# A nanobody against a MerR family regulator

The target is a MerR family transcriptional regulator from Myxococcia, and the sequence used may represent just one domain of it. The site combined a helical surface rich in charged side chains with nearby loops and the N-terminal tail.

Target sequence: MTRRSVRTSEVLVFLGAREETAFFRRLREEGLFEGAELAPEEAEELRLAKLLMEELGVNAEGVDVALHLRRRLFALEQRARALADALERERKKR

Starting nanobody (VHH): QVQLQESGGGLVQPGGSLRLSCAASGTTIGIYGAGWYRQAPGKERELVASINYEGSATYAESVEGRFTISRDNVKNTLYLQMNSLKPEDTAMYYCRDFYDRSWGQGTQVTVSS

A model of the two together, with the target as the first chain:
Amino acid sequence: MTRRSVRTSEVLVFLGAREETAFFRRLREEGLFEGAELAPEEAEELRLAKLLMEELGVNAEGVDVALHLRRRLFALEQRARALADALERERKKR
Amino acid sequence: QVQLQESGGGLVQPGGSLRLSCAASGTTIGIYGAGWYRQAPGKERELVASINYEGSATYAESVEGRFTISRDNVKNTLYLQMNSLKPEDTAMYYCRDFYDRSWGQGTQVTVSS
């Protein structure tokens, strides 16, 4: 099943009206929310950024660090999984 | 430094095909996800297709069934196979890696008779 993209404006409406204009503008300037439509991964990061700022009071710089670390953890897990799969294949070839 | 280099654009007749490439260096393209976007003159940049870490794709409704996004991990390259091209597909096409949120410089696709 093909996943559908979403628009940034649609995500902001879904999350509710907020005085987040400065927040959203800053994140856009840093490339987080480029474009009129967002891939599912981008939309999830916008949702998390809004929650971090509103629920935990994290500033824009802290949000960037948190999301970057989240991406790094995900990438590391994927690389570890790939390595484990590759090692299993090599064992079977003997 | 992350660098993304698009190529494969050009002039093609309606109904034709093109394959766009986005060669990456300084990052592993698509490890967190990646996508292709396009921007026609006077319009905003719009998502055309994306691919997640597992290889699942999303497509804009206007291109579904005609375009296919794919990734070659060995060459560290993202592709967009564009079939059944229409004049409405004319735009500058950009790739983006979602891990670094970086953009390529773009490659022009022009569909006209």
């Amino acid at each position: 099943m093909t996943r559908r993209s979403v628009r940034t404006s649609e995500v902001l409406v879904f999350l509710g009206a907020r005085e987040e204009t400065a927040f959203f503008r800053r994140l856009r300037e840093e490339g987080l929310f480029e474009g009129a439509e967002l891939a599912p991964e981008e939309a999830e990061e916008l949702r998390l950024a809004k929650l971090l700022m509103e629920e935990l009071g994290v500033n824009a710089e802290g949000v960037d660090v948190a999301l970057h670390l989240r991406r790094r953890l995900f990438a590391l897990e994927q690389r570890a999984r790939a390595l484990a799969d590759a090692l299993e294949r090599e064992r079977k070839k003997r | 430094q992350v660098q993304l280099q698009e190529s494969g654009g050009g002039l093609v007749q309606p109904g034709g095909s093109l394959r766009l490439s986005c060669a990456a260096s300084g990052t592993t393209i698509g490890i967190y996800g990646a996508g292709w976007y396009r921007q026609a003159p006077g319009k905003e940049r719009e998502l055309v297709a994306s691919i997640n870490y597992e290889g699942s794709a999303t497509y804009a409704e206007s291109v579904e069934g005609r375009f296919t996004i794919s990734r070659d991990n060995v060459k560290n390259t993202l592709y967009l196979q564009m079939n059944s091209l229409k004049p409405e597909d004319t735009a500058m096409y950009y790739c983006r890696d979602f891990y670094d949120r970086s953009w390529g410089q773009g490659t022009q696709v022009t569909v006209s008779s």

Both chains are numbered sequentially, without an antibody numbering scheme. All structures were predicted, and every verdict on binding was computed from them rather than measured. Each step made several substitutions in the template, meaning the best nanobody up to that point, and was judged against it.

## CDR2 and CDR3

The first step combined S56N, Y59V and Y99I. In CDR2, S56 and Y59 only grazed the target's R3, while Y99 in CDR3 lay against the target's R71, R72 and A75 and made a backbone hydrogen bond to R71.

The variant was a better predicted binder and became the template. V59 rested on the target's T2 and formed backbone hydrogen bonds with R3 and S5, much as neighboring β-strands do. I99 added a backbone bond to the target's H68, and N56 just brushed M1. Elsewhere, the binder's E61 gained a salt bridge with the target's R4, and its I31 reached R79. Closer pairing with the tail plausibly helped, though no substitution was tested alone.

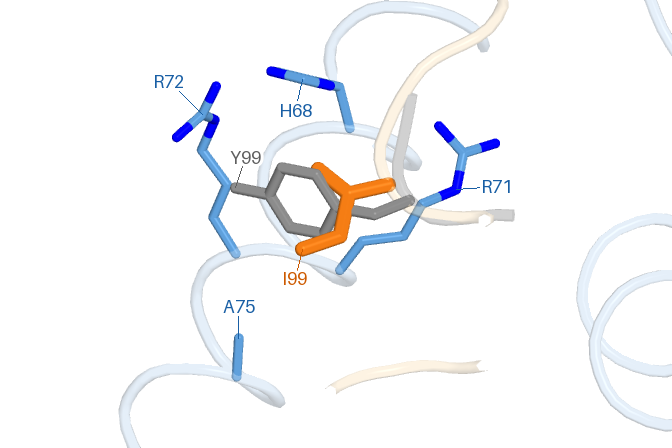
Y99I beside the target's H68, R71, R72 and A75, with the old side chain gray, the new one orange and target residues blue. The close-ups each come from a single predicted structure, whose polar contacts are dashed; the discussion ignores those that don't recur across predictions.

Step 2 paired Y53W with I99Q. Y53 had leaned on the target's F74, and I99 had touched R72 while bonding through its backbone to H68 and R71. Predicted binding was weaker. W53 lay against the target's Q78 instead of F74, and Q99 lost the backbone bonds and only skimmed the helix. A polar amide may sit less well than a hydrocarbon against the stems of the arginines, although tryptophan could share the blame.

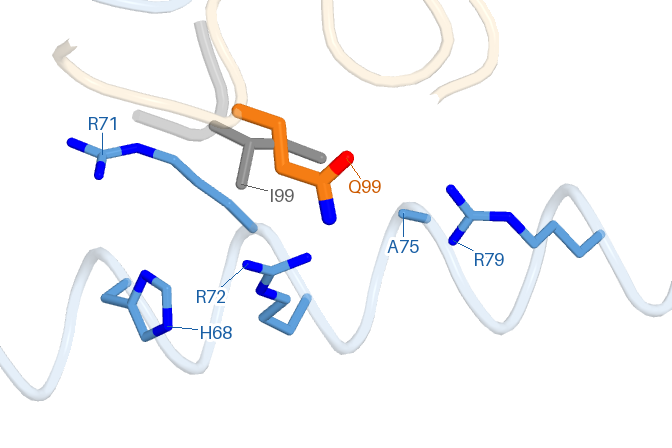
I99Q with the target's H68, R71, R72, A75 and R79.

Step 3 introduced I31A and R101L. In CDR1, I31 had nestled against the target's A75, Q78 and R79; in CDR3, R101 had rested on the target's L32 and formed a salt bridge with D64. The result was a far poorer predicted binder, with no reliable bound arrangement. Alanine offers less packing surface and leucine has no charge, so either loss could have mattered.

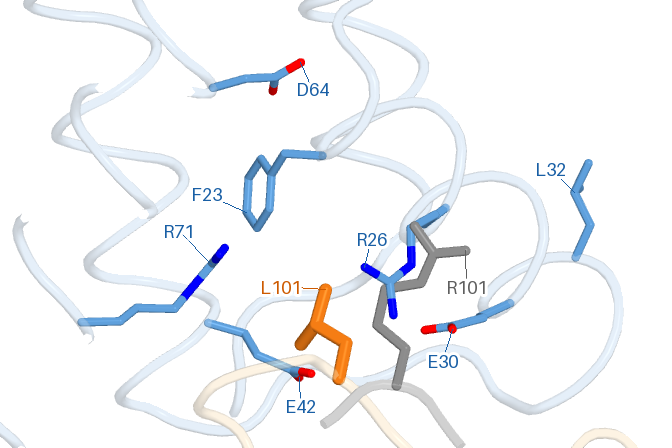
R101L among target residues including E30, L32, D64 and R71.

In step 4, Y53W came with V59L, changing the ring that touched the target's F74 and the valine paired with its tail. Predicted binding weakened. L59 preserved the tail contacts and W53 touched both F74 and Q78, but the binder's Y32, L47 and F98 lost packing against the target's E41, L38 and A39, respectively. New hydrogen bonds elsewhere evidently did not compensate. The larger ring, common to this step and step 2, may have shifted the fit.

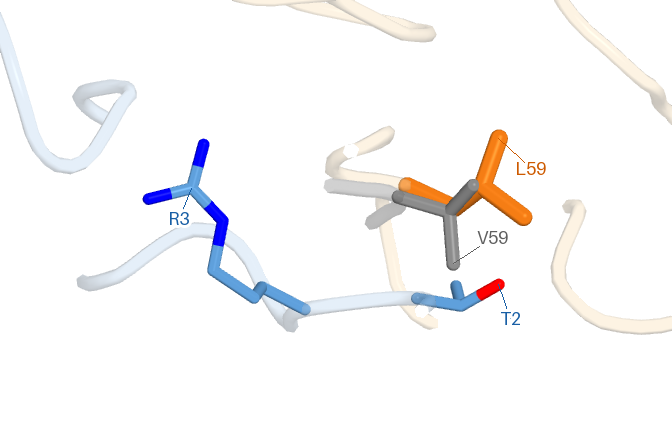
V59L next to the target's T2 and R3.

Step 5 made T58S and R101G. T58 had fitted against the target's R3, R4, S5 and P40, and R101 had supplied the salt bridge to D64. Predicted binding was much weaker, and the nanobody could not be placed with confidence. Serine lacks threonine's methyl group, but removing the whole arginine side chain was the more drastic change and perhaps the costlier one.

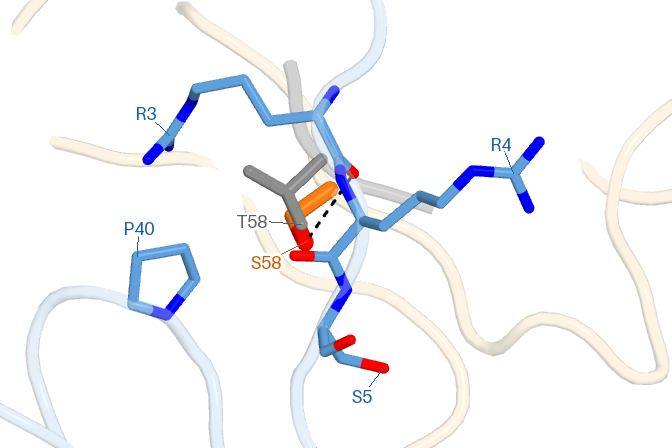
T58S with the target's R3, R4, S5 and P40.

## CDR1, the long helix and the N-terminal tail

Step 6 tried I31L and T58I, altering the residue on the target's A75, Q78 and R79 and the one between its tail and P40. This was a much poorer predicted binder, again without a dependable pose. Leucine branches farther from the backbone than isoleucine, while isoleucine is bulkier than threonine and has no hydroxyl. At least one of these positions therefore seemed sensitive to modest changes.

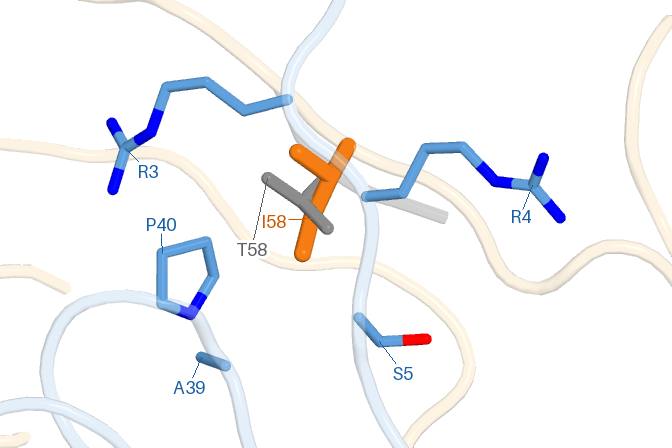
T58I amid the target's R3, R4, S5, A39 and P40.

Step 7 brought together A57G, V59L and I99L. A57 and V59 had paired with the backbone of the target's tail, and I99 had bonded to H68 and R71. Predicted binding was essentially unchanged, so the template stayed. G57 kept its bond to the target's R3 but lost the one to M1, and L59 behaved like valine. L99 gave up its backbone bonds but lay against the target's R71, R72 and A75, possibly offsetting the loss. Leucine's apparent tolerance at 59 pointed further toward tryptophan as the trouble in step 4.

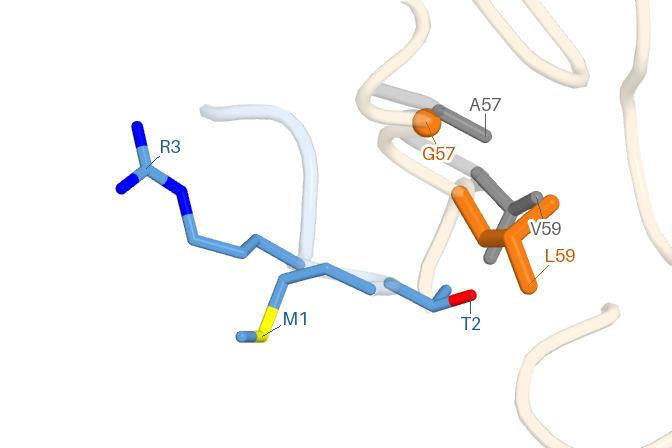
V59L and A57G along the target's M1, T2 and R3.

Step 8 combined I31Q with the reversion I99Y. Both isoleucines had met the target's long C-terminal helix, I31 around A75 to R79 and I99 around H68 to R72. The pair gave a poorer predicted binder. Q31 traded its packing for a hydrogen bond to the target's R79, while Y99 touched H68, R71 and R72 but no longer bonded to H68. An exposed hydrogen bond competes with water and may not have repaid the lost nonpolar contact.

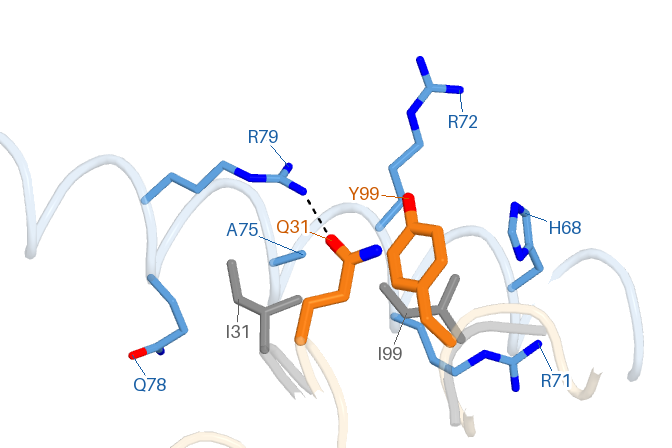
I99Y and I31Q against the target's H68, R71, R72, A75, Q78 and R79.

V59I and R101E followed in step 9, replacing the valine on the target's T2 and the arginine paired with D64. Predicted binding fell sharply, and no convincing complex emerged. Glutamate would put a negative charge near the target's D64 and E30, making repulsion a likelier cause than the small enlargement at 59.

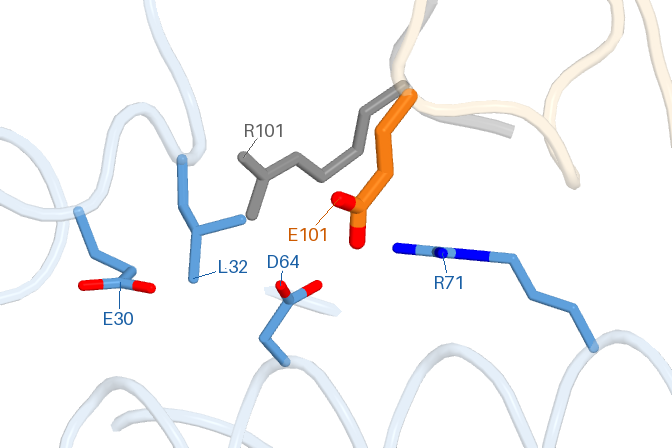
R101E, laid onto the template's pose, near the target's E30, L32, D64 and R71.

Step 10 tested Y53R and D100E. Y53 had contacted the target's F74, whereas D100 scarcely reached H68. The variant was a far poorer predicted binder whose position on the target was uncertain. Arginine would remove an aromatic contact and bring positive charge to a helix already rich in arginines, though the longer side chain at 100 might also have disturbed CDR3.

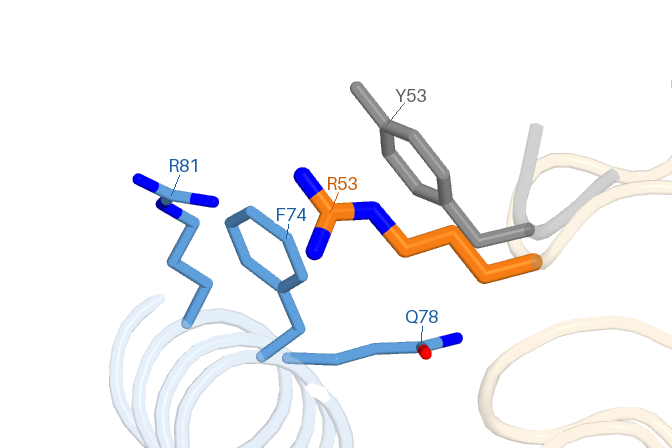
Y53R with the target's F74, Q78 and R81.

Step 11 made T28D and A57T. In CDR1, T28 had only brushed the target's R79, and A57 had bonded through its backbone to M1 and R3. Predicted binding was stronger, and this variant became the template. D28 formed a salt bridge with the target's R79. T57 kept the R3 bond and, in place of the M1 bond, gained one to T2. The binder's R101 also bonded to the backbone of the target's G31. Both substitutions apparently supplied a suitable polar partner at the rim of the site, and either could account for the gain.

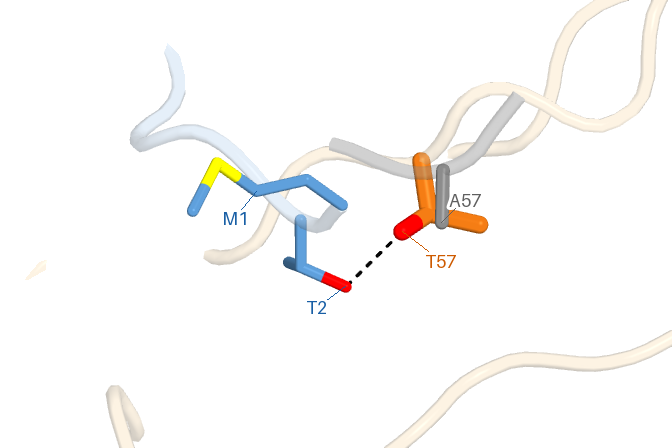
A57T beside the target's M1 and T2.

## The aromatic contacts and their neighbors

Step 12 combined I31L, Y53W and R101G. I31 and Y53 had covered the target's helix from F74 to R79, and R101 had engaged G31, L32 and D64. Predicted binding was far weaker, with no trustworthy pose. Each substitution had already appeared in a poorer predicted binder, and the new rim contacts did not rescue the combination.

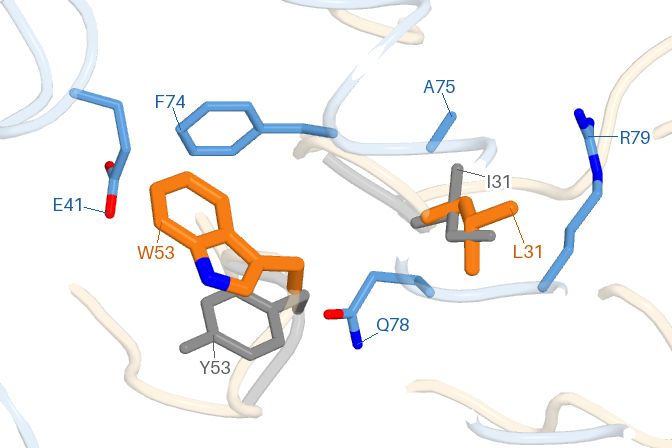
I31L and Y53W with the target's E41, F74, A75, Q78 and R79.

Step 13 introduced I31H, Y32R and N52Y. Next to I31 and its helix contacts, Y32 had lain among the target's E41, E45, R71 and F74, hydrogen bonding to E45 and R70; N52 had hardly touched E41. A much poorer predicted binder resulted, and its placement was unresolved. Despite the nearby glutamates, arginine at 32 would also face the target's R70 and R71, and probably could not replace tyrosine's ring and hydroxyl. The other substitutions may have contributed.

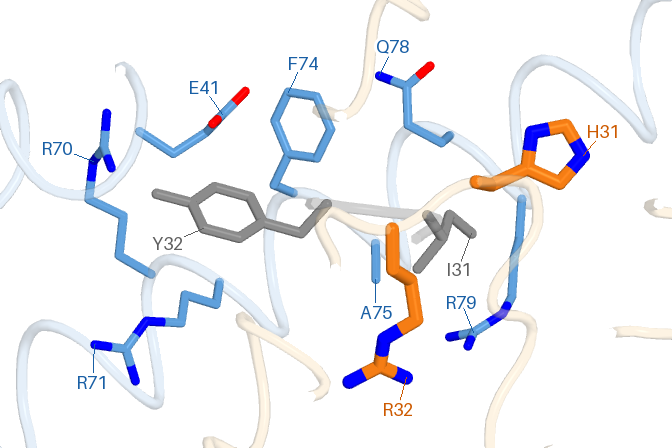
Y32R and I31H, laid onto the template's pose, near the target's E41, R70, R71, F74, A75 and R79.

Step 14 made Y32A, I99V and R101M, changing the tyrosine bonded to the target's E45 and R70, the isoleucine on R71 and the arginine at D64. Predicted binding dropped steeply, leaving no credible docked structure. Alanine would vacate the tyrosine's niche, and methionine has length but no charge. Both looked more damaging than trimming isoleucine to valine, although the effects could not be separated.

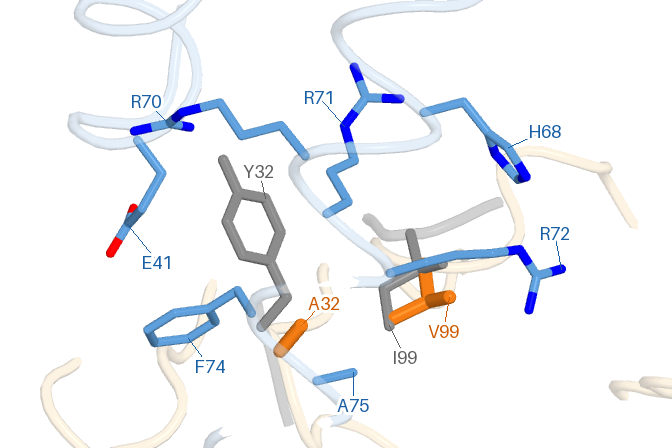
Y32A and I99V with target residues including E41, H68, R70, R71 and F74.

Step 15 tried S50N, T57H and F98Y. S50 had grazed the target's A39 and P40, T57 had bonded to T2 and R3, and F98 had rested on A39 with a backbone bond to R71. The variant was a far poorer predicted binder. N50 gained a hydrogen bond to the target's E41, but H57 lost the T2 bond and Y98 kept only glancing contacts. The binder's Y32 lost packing, and its E46 came close to the like-charged target residue E37. Added bulk may have nudged the nanobody out of its fit.

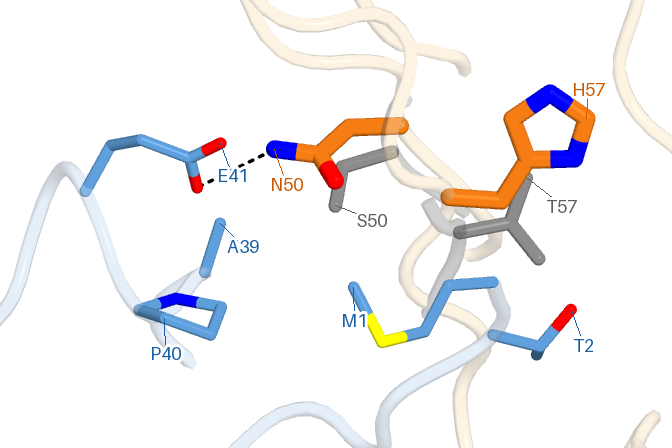
T57H and S50N with the target's M1, T2, A39, P40 and E41.

Step 16 paired D28T with I31P. D28 had formed the salt bridge with the target's R79, and I31 had touched A75, Q78 and R79. Predicted binding was much weaker. T28 made no lasting contact, and P31 reached only the target's A75. Losing hold of R79 at both positions probably hurt, and proline may also have constrained CDR1.

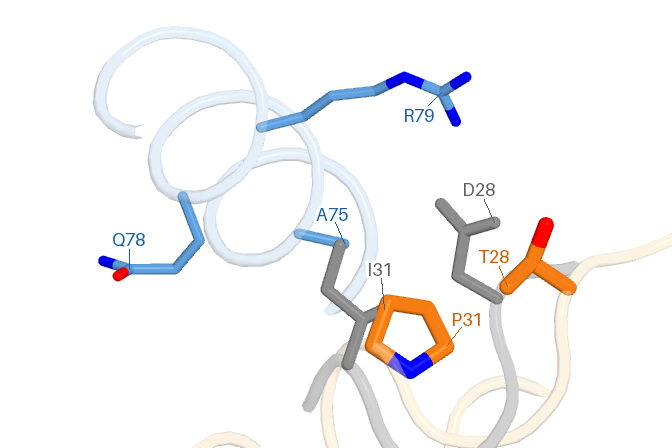
I31P and D28T beside the target's A75, Q78 and R79.

## The whole interface

The best design came from step 11 and carried T28D, S56N, A57T, Y59V and Y99I. It was a far better predicted binder than the starting nanobody, although its modelled interface was only moderately confident.

Final nanobody: QVQLQESGGGLVQPGGSLRLSCAASGTDIGIYGAGWYRQAPGKERELVASINYEGNTTVAESVEGRFTISRDNVKNTLYLQMNSLKPEDTAMYYCRDFIDRSWGQGTQVTVSS

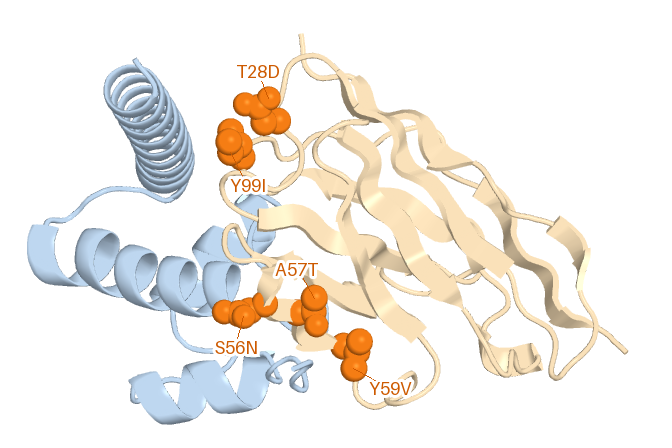
The final complex, with the target pale blue, the binder pale orange and side chains that differ from the start as orange spheres.

Because substitutions always came in groups, preferences at single positions remain inferences. Along the target's long helix, the predictions favored isoleucine at binder position 31, tyrosines at 32 and 53, and an aliphatic residue, isoleucine or leucine, at 99. Along the tail, they favored backbone pairing through binder positions 57 to 59, with threonines at 57 and 58 and valine or leucine at 59. The binder's F98 and framework L47 covered the loop around the target's A39.

The predictions also favored complementary charges: the binder's D28 facing the target's R79, its E61 and E64 facing R4, its R96 (with Y37) facing E42, and its R101 facing D64. Every variant that replaced R101 lost a reliable pose. The changes to avoid, by these predictions, were removing that arginine, replacing I31, Y32 or T58, putting tryptophan or arginine at 53, and crowding the A39 loop with larger polar side chains.